An aspartate near the start of a helix was the hub of this site on MobA, a molybdopterin-guanine dinucleotide biosynthesis protein from Micrococcales. All three VH loops of the starting antibody Fv converged on it.

Target: MTDHQPVDGTDHPLADHEPPAPAGAAAHQPVGDDLHRWVLDLVDTLGVDPDAVDIDVLLDLARDVAHAVGRPAVPVTAFLVGCAVGADGGDRVALERAVARVQGRTAVWPGATT

Starting Fv: VH: QVQLVQSGAEVKKPGSSVKVSCKASGGTSYRLGISWVRQAPGQGLEWMGWIYSGNGIANYAQKFQGRVIITADESSNTAYMELNSLKSEDTAVYYCAKLILGIVSSYGITGGLYLYIWGQGTMVTVSS VL: DIVLTQTPLSLPVSLGDQASISCRSSQSVLHKNGKSYLHWYLQKPGQSPKLLIYKASKRASGVPDRFSGSGSGTDFTLKISRVEAEDLGVYFCSQGVSLSSITFGAGTKLELK

Predicted starting complex, target first:
């Protein structure tokens, strides 16, 4: 259970263990909780189809891009993926197609491991 | 594009178990969300459960709780459904379907769900 | 569990007709995010179900624009503006508003008169 009231319609929690708190950290929400709530607010504010948003997959892609290309590539890639998704119907299928294409490019980028 | 391929048909005796596989291809290899749905001959669709590979926790329909085990293997992009203590009433075509969840992270899932791409189905016949 | 009641259970048509199928849910399928998680599938004879409409009104990729969905909350309709032979089969509504349960309507068989 989170430290705050679940919103109406709270869904199935994915995480069933809490990572260790960093040394010296004040009691606070897990990083994933803050990111998830931020994304929910932005989805509503920007009028984005929630189906176009998968935080786990986007973070997986971000790790591949950072490793294969570099950290500055991450926000630029995310923006380009967003553009591609918007042009492709703005749903989860569009996201999966765009992410798969980028994933394929990271696998063959000069210096990438197989 | 995204494709789900299921294991072949099975003939089983009452009291035995069956394990059906569902391999996803043509999409990302990151996370796998799969729902299982069955259809008895001449009947409608009956949901059995779903799994999201991100946390490995399965969600079961109440009717199947205790008899069904749903698992996922991210490395092979394959989900499995095992149904135990088979009865003749379990004779059906068993489908896997790619699960589209709401906004999903390590914190949880917010939103509803739907089934996008379905596998070809696996006929399981239970006869004495 | 949320019960979905489809009407009619059988819908005889001539090719070129407009067809309309109703799905009524026993509880609201409107999520607090403002979306109704009511979906439509077509199962043609001998085939797996195929997604037609999701979240009440959005057409899945590759679905012709003669298919449209409408409704919110508890009352939903699937319309086919001009029935073609490839549209024949059984139409199921489904709901996924909560992550703990997926349910299906009994199906509507669209068939030639």
């Amino acid at each position: 259970m989170t430290d705050h009231q679940p919103v109406d319609g709270t869904d199935h929690p994915l995480a069933d263990h809490e990572p260790p708190a960093p040394a010296g950290a004040a009691a606070h929400q897990p990083v994933g909780d803050d990111l998830h709530r931020w994304v929910l607010d932005l989805v509503d504010t920007l009028g984005v189809d929630p189906d176009a948003v998968d935080i786990d997959v986007l973070l997986d892609l971000a790790r591949d891009v950072a490793h294969a290309v570099g950290r500055p590539a991450v926000p630029v890639t995310a923006f380009l993926v967003g553009c591609a998704v918007g042009a492709d119907g703005g749903d989860r299928v569009a996201l999966e197609r765009a992410v798969a294409r980028v994933q394929g490019r990271t696998a063959v980028w000069p210096g990438a491991t197989t | 594009q995204v494709q789900l391929v299921q294991s072949g048909a099975e003939v089983k005796k009452p009291g035995s178990s069956v394990k059906v596989s569902c391999k996803a291809s043509g999409g990302t290899s990151y996370r796998l969300g799969i729902s299982w749905v069955r259809q008895a001959p001449g009947q409608g669709l009956e949901w059995m459960g779903w799994i999201y590979s991100g946390n490995g926790i399965a969600n079961y329909a109440q009717k199947f709780q205790g008899r069904v085990i749903i698992t996922a293997d991210e490395s092979s992009n394959t989900a499995y459904m095992e149904l135990n203590s088979l009865k003749s009433e379990d004779t059906a075509v068993y489908y896997c379907a790619k699960l589209i969840l709401g906004i999903v992270s390590s914190y949880g899932i917010t939103g509803g769900l739907y089934l996008y791409i379905w596998g070809q189905g696996t006929m399981v016949t239970v006869s004495s | 569990d949320i019960v979905l009641t489809q009407t009619p259970l059988s819908l005889p048509v001539s090719l070129g007709d407009q067809a309309s199928i109703s799905c009524r849910s026993s509880q609201s399928v409107l999520h607090k995010n403002g979306k109704s998680y009511l979906h439509w599938y077509l199962q043609k004879p001998g085939q797996s179900p195929k997604l037609l409409i999701y979240k009440a009104s959005k057409r899945a990729s590759g679905v012709p624009d003669r298919f449209s969905g409408s409704g919110s909350g508890t009352d939903f309709t699937l319309k086919i503006s001009r029935v073609e032979a490839e549209d024949l089969g059984v139409y199921f509504c489904s709901q996924g508003v909560s992550l703990s349960s997926i349910t299906f309507g009994a199906g509507t068989k669209l068939e030639l008169k």

Every structure here was computed, and every statement about binding rests on a predicted interface rather than a measurement. Numbering is sequential along each chain, and residues without a VH or VL label are the target's.

That aspartate, D56, lay between an acidic loop bearing D49, D51 and D54 and a largely nonpolar patch around V57, L61 and V99. CDR-H3 set VH I103 among V39, L40, P50, V53 and I55. Each variant was made from the best design so far, the template, and compared with it.

The VH Y116->N variant was predicted to bind far more weakly than the template. The CDR-H3 tyrosine had rested against V93, which asparagine hardly reached. The Fv shifted, losing the backbone hydrogen bond from VH V104 to D56 and the salt bridge from VL K58 to D49, so the ring probably helped seat the binder.

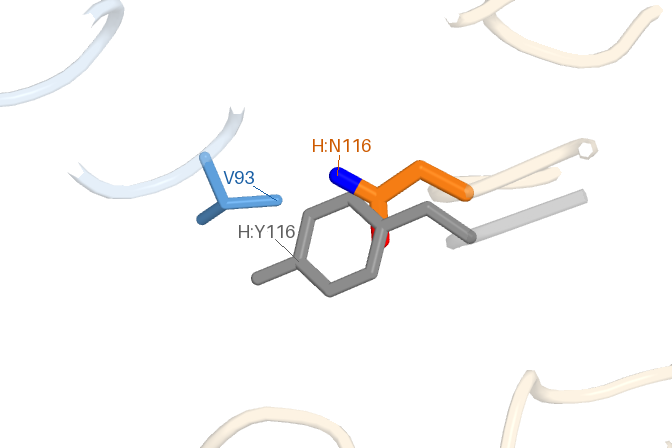
VH Y116->N near V93, with the old side chain gray, the new one orange and target residues blue. Throughout, dashed lines are the polar contacts of just the one model drawn; the description keeps to bonds found in a majority of the models.

Carrying VH Y30->I, the Fv was probably a much weaker binder. This CDR-H1 tyrosine had lain across V57, D60, L61, V99 and Q103 while hydrogen-bonding to D64. The variant could not be placed reliably, perhaps because isoleucine offers neither the broad ring nor the polar tip.

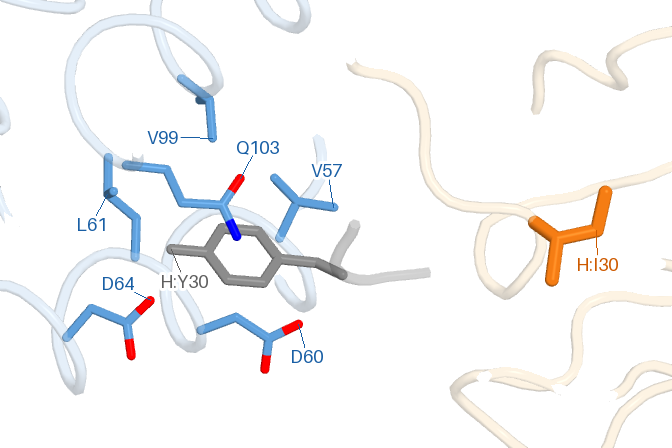
VH Y30->I, overlaid on the template's pose, among V57, D60, L61, D64, V99 and Q103.

With VH Y107->D + VH Y116->D + VL L99->P, predicted binding weakened sharply. VH Y107 in CDR-H3 had covered G32, D33 and H36 and hydrogen-bonded to D33, VH Y116 had met V93, and VL L99 in CDR-L3 had touched D11. No dependable arrangement emerged. Carboxylates plausibly suited this acidic surface poorly, though the changes could not be separated.

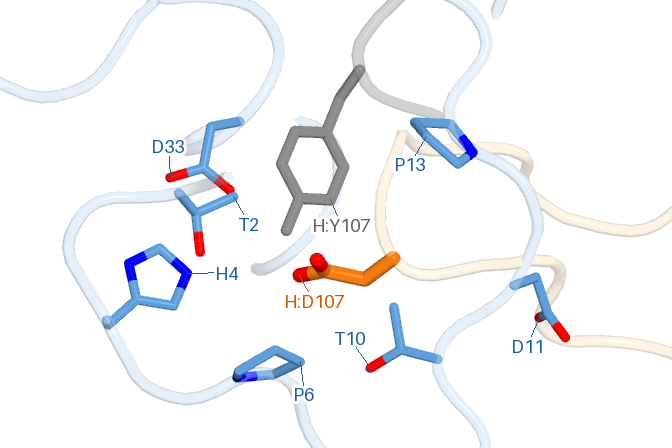
VH Y107->D, overlaid on the template's pose, near T2, H4, D11 and D33.

The VH S29->D + VH N55->T + VH Y107->D variant was also expected to bind much more weakly. VH S29 in CDR-H1 had hydrogen-bonded to Q103, while VH N55 in CDR-H2 had no consistent partner. The binding mode was again uncertain, and repulsion between VH D107 and D33 was only one possible cause.

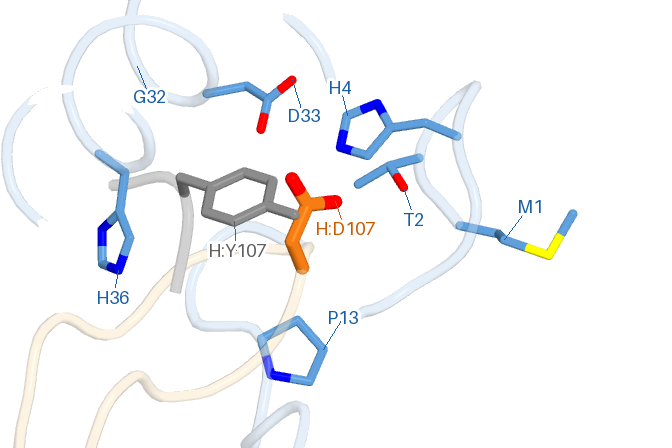
VH Y107->D, overlaid on the template's pose, beside G32, D33 and H36.

Carrying VH V104->K, the Fv was probably a weaker binder. Lysine kept this CDR-H3 position's backbone hydrogen bonds to I55 and D56 and added a salt bridge to D54, which valine had simply leaned against. It also approached R92, whose like charge may have outweighed the gain.

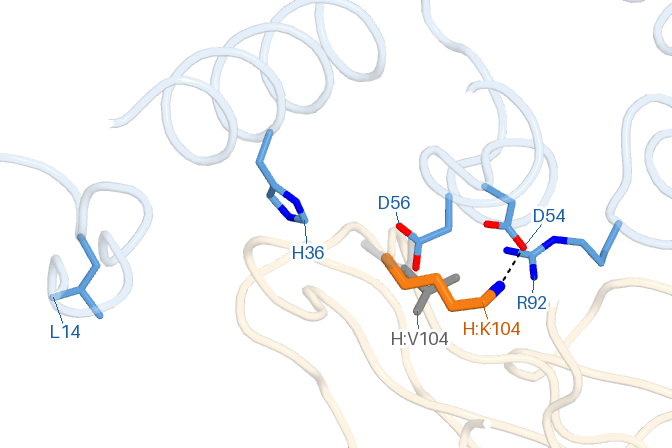
VH V104->K with H36, D54, D56 and R92.

With VH S105->T, modelled binding fell steeply. The serine, next along CDR-H3, had hydrogen-bonded to H36 and fitted against I55. Threonine keeps the hydroxyl, yet the complex could not be modelled with confidence, suggesting little room for an extra methyl group.

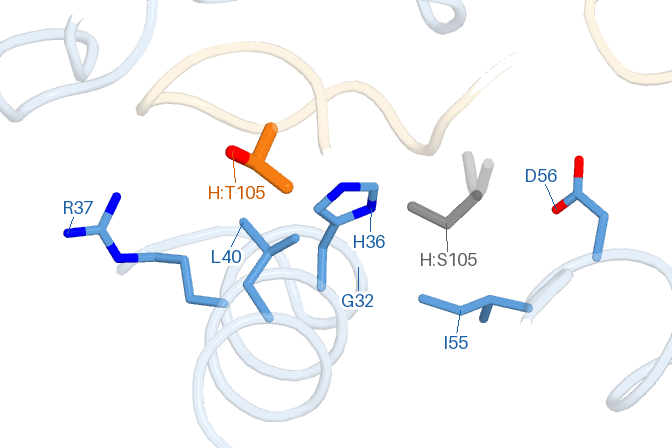
VH S105->T, overlaid on the template's pose, near H36, L40, I55 and D56.

The VL K32->R variant was predicted to bind on par with the template. Neither side chain at this CDR-L1 position engaged the target consistently, so exchanging one positive charge for another presumably mattered little. The template stayed as it was.

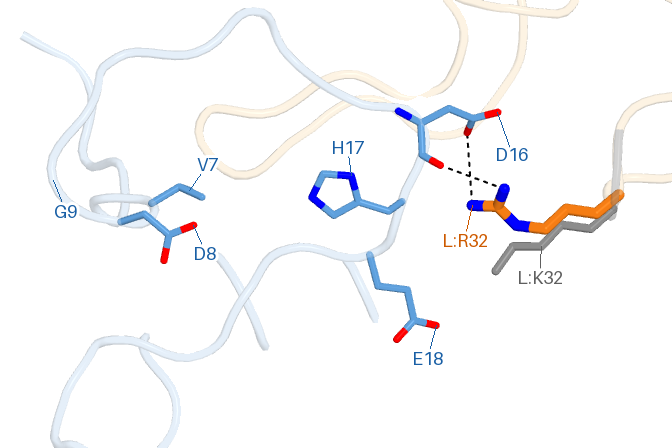
VL K32->R near D8, D16, H17 and E18.

Carrying VH Y52->M + VH Y107->F + VL Y54->F, the Fv was probably a far weaker binder. The tyrosines, in CDR-H2, CDR-H3 and the VL framework, had hydrogen-bonded to D56, D33 and D91 respectively. Methionine found no lasting partner, and the phenylalanines kept contact without those bonds. The Fv moved and VL Y37 bonded to D51, but that apparently did not compensate for stripping donors from the aspartates.

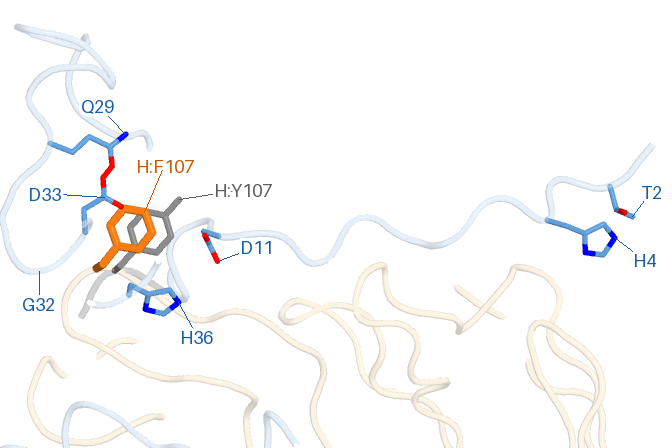
VH Y107->F beside G32, D33 and H36.

With VH I100->V, predicted binding improved, and this became the template. The CDR-H3 isoleucine had contacted R92, whereas valine touched both R92 and D51. As the Fv resettled, VH Y116 reached R92, VH T28 traded A100 for V57, and VH S106 bonded to the V31 backbone, although VH L101 lost its backbone bond to R92. The smaller side chain may have allowed a better overall fit.

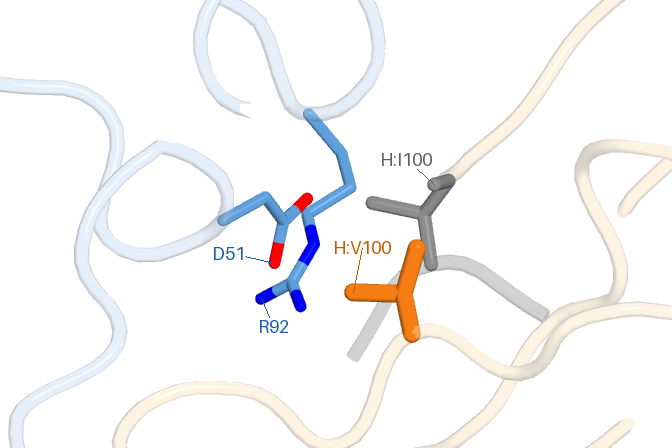
VH I100->V with D51 and R92.

The VH G26->H variant was expected to bind more weakly than this template. The CDR-H1 glycine had only grazed A100, and histidine found no regular partner. Nearby VH T28 lost its V57 contact and its backbone bond to E96, hinting that glycine mattered for the loop's shape.

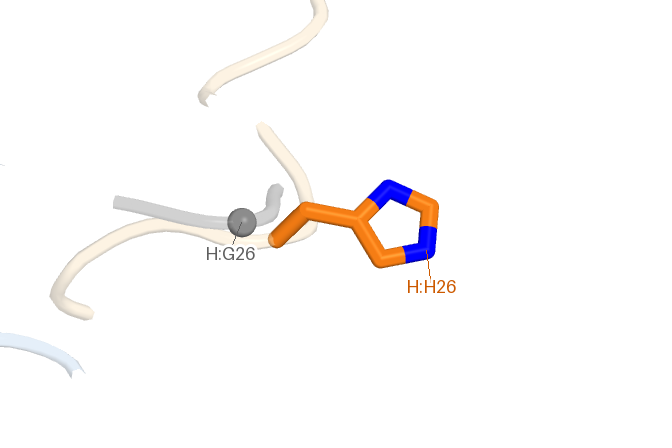
VH G26->H, with no target residue close enough to be drawn.

Carrying VH Y30->Q + VH V100->F + VH Y107->L, the Fv was probably a much weaker binder. This removed the rings that bonded to D64 and D33 and put a bulky one where valine had met D51 and R92. No trustworthy placement resulted. Given the earlier isoleucine variant, losing VH Y30 might have been enough.

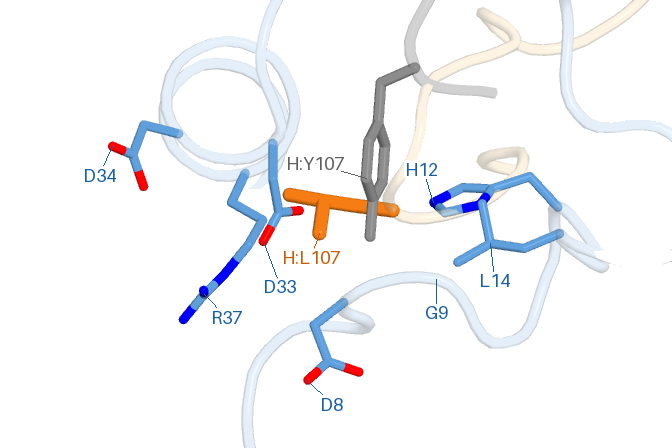
VH Y107->L, overlaid on the template's pose, near H12, D33, D34 and R37.

With VH S29->R + VH Y52->F + VH Y114->R, computed binding dropped heavily. The original residues had hydrogen-bonded to Q103, D56 and, from CDR-H3, D51 respectively. The variant's position was unresolved, so no single change could be blamed, but added positive charge was evidently no guarantee on this acidic target.

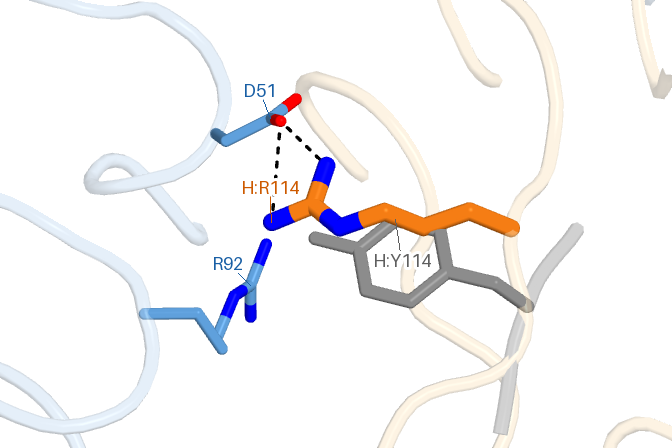
VH Y114->R near D51 and R92.

The VH Y52->R + VH Y107->P + VH G108->M variant was predicted to bind more strongly, and it became the template. Arginine replaced the tyrosine's hydrogen bond to D56 with salt bridges to D54 and D56, despite lying near R92. Proline merely brushed H4, but methionine, where glycine had made only glancing contact, took over the surface of G32, D33 and H36. In the adjusted pose, VH T28 bonded to Q103 and the VH S106 side chain to D56. Both the charge pairing and the handover plausibly helped, though neither was tested alone.

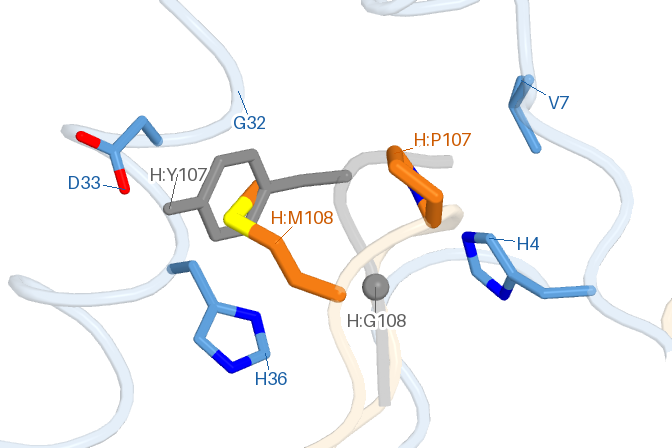
VH Y107->P + VH G108->M, with the old binder overlaid on the new pose, near H4, G32, D33 and H36.

Carrying VH R52->Y + VH S106->F + VH M108->E, the Fv was probably a far weaker binder than the new template. The salt bridges to D54 and D56 became hydrogen bonds, phenylalanine kept only the backbone bond to D56, and glutamate brought a like charge up to D33. VH S105 and VH T110 also lost their bonds to H36. Any of these could have contributed.

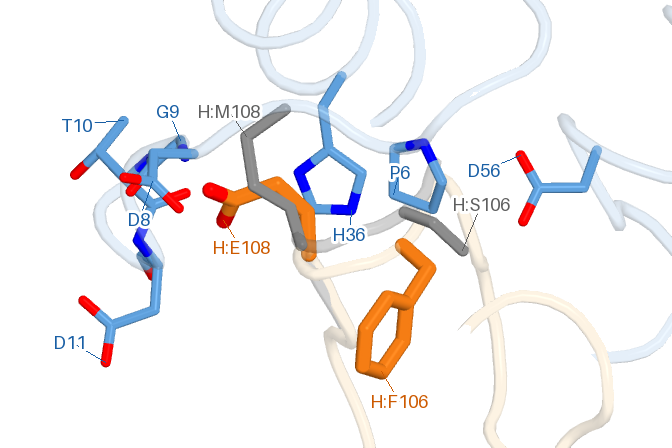
VH M108->E + VH S106->F near D11, H36 and D56.

With VH S105->P + VH Y116->F + VL Y54->F, predicted binding weakened greatly. Proline lost the serine's hold on H36 and I55. VH F116 still lay against R92, V93 and E96 but lacked the tyrosine's bond to E96, while the VL position was marginal before and after. The Fv shifted and VH V104 lost its backbone pairing with I55 and D56, possibly because proline distorted the loop.

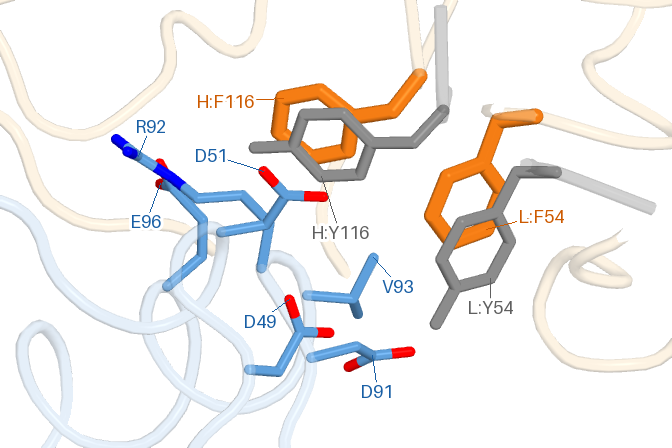
VH Y116->F + VL Y54->F with D51, D91, R92, V93 and E96.

The VH Y30->V variant was expected to bind much more weakly. Like isoleucine, valine gave no reliable model of the complex, consistent with a branched aliphatic side chain being unable to cover V57, L61 and V99 while bonding to D64.

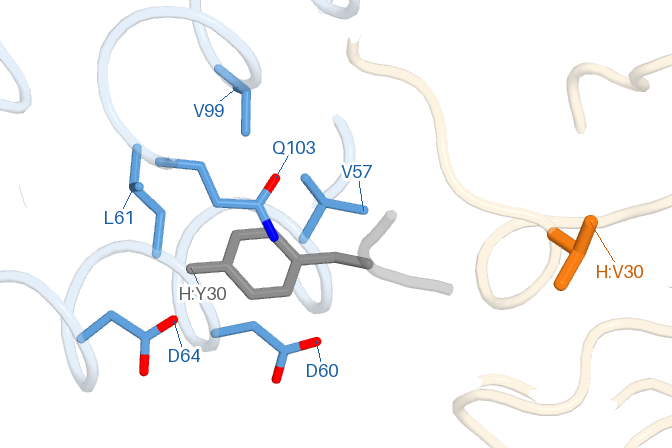
VH Y30->V, overlaid on the template's pose, among V57, D60, L61, D64, V99 and Q103.

Carrying VH G27->Y + VH R31->K + VH V100->F, the Fv was probably a far weaker binder. In CDR-H1, tyrosine engaged E96 and A100, which glycine had only skimmed, while lysine kept the arginine's salt bridge to D60 but not to D56. Phenylalanine met D51 and R92 as valine had. The binder moved and VH T28 lost E96, V99 and Q103, so the added bulk may have displaced CDR-H1.

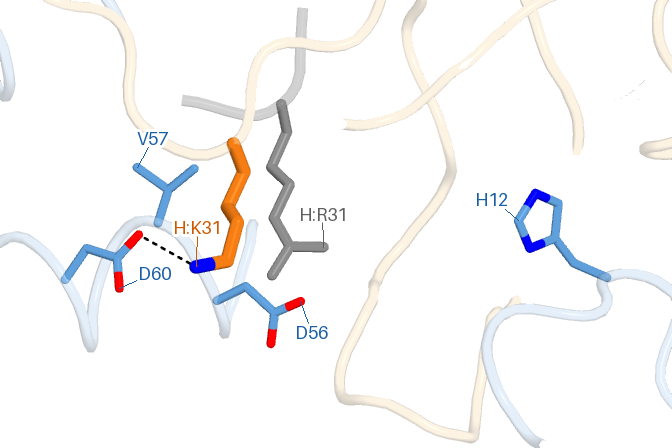
VH R31->K with H12, D56, V57 and D60.

The best design overall carried VH Y52->R + VH I100->V + VH Y107->P + VH G108->M. Its interface was confidently modelled, and it was predicted to bind better than the starting Fv.

Final Fv: VH: QVQLVQSGAEVKKPGSSVKVSCKASGGTSYRLGISWVRQAPGQGLEWMGWIRSGNGIANYAQKFQGRVIITADESSNTAYMELNSLKSEDTAVYYCAKLVLGIVSSPMITGGLYLYIWGQGTMVTVSS VL: DIVLTQTPLSLPVSLGDQASISCRSSQSVLHKNGKSYLHWYLQKPGQSPKLLIYKASKRASGVPDRFSGSGSGTDFTLKISRVEAEDLGVYFCSQGVSLSSITFGAGTKLELK

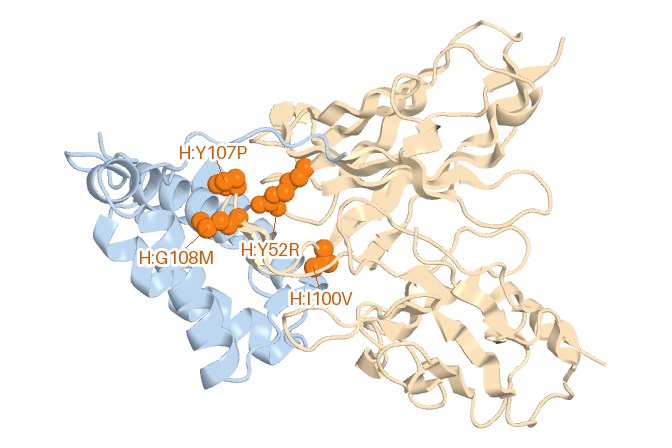
The final complex, with the target pale blue, the binder pale orange and side chains that differ from the start as orange spheres.

The predictions favored a binder that surrounded D56 with donors: arginines at VH 31 and VH 52, also reaching D60 and D54, serine at VH 106, and backbone pairing from VH V104. They favored tyrosine at VH 30 across the V57, L61 and V99 patch, tyrosine at VH 116 against V93, and small residues at VH 26, VH 100 and VH 105. Methionine at VH 108 covered G32, D33 and H36 in company with proline at VH 107. VH I103 in its hydrophobic pocket, VH K98 at E96 and VL K55 at D49 and D51 persisted but were never varied.

The models argued against aliphatic replacements for VH Y30, branching at VH 105 and lysine at VH 104. Less certainly, since these came in combinations, they disfavored carboxylates near D33, phenylalanine at VH 100, and removing hydroxyls that bonded to acidic residues without supplying another contact.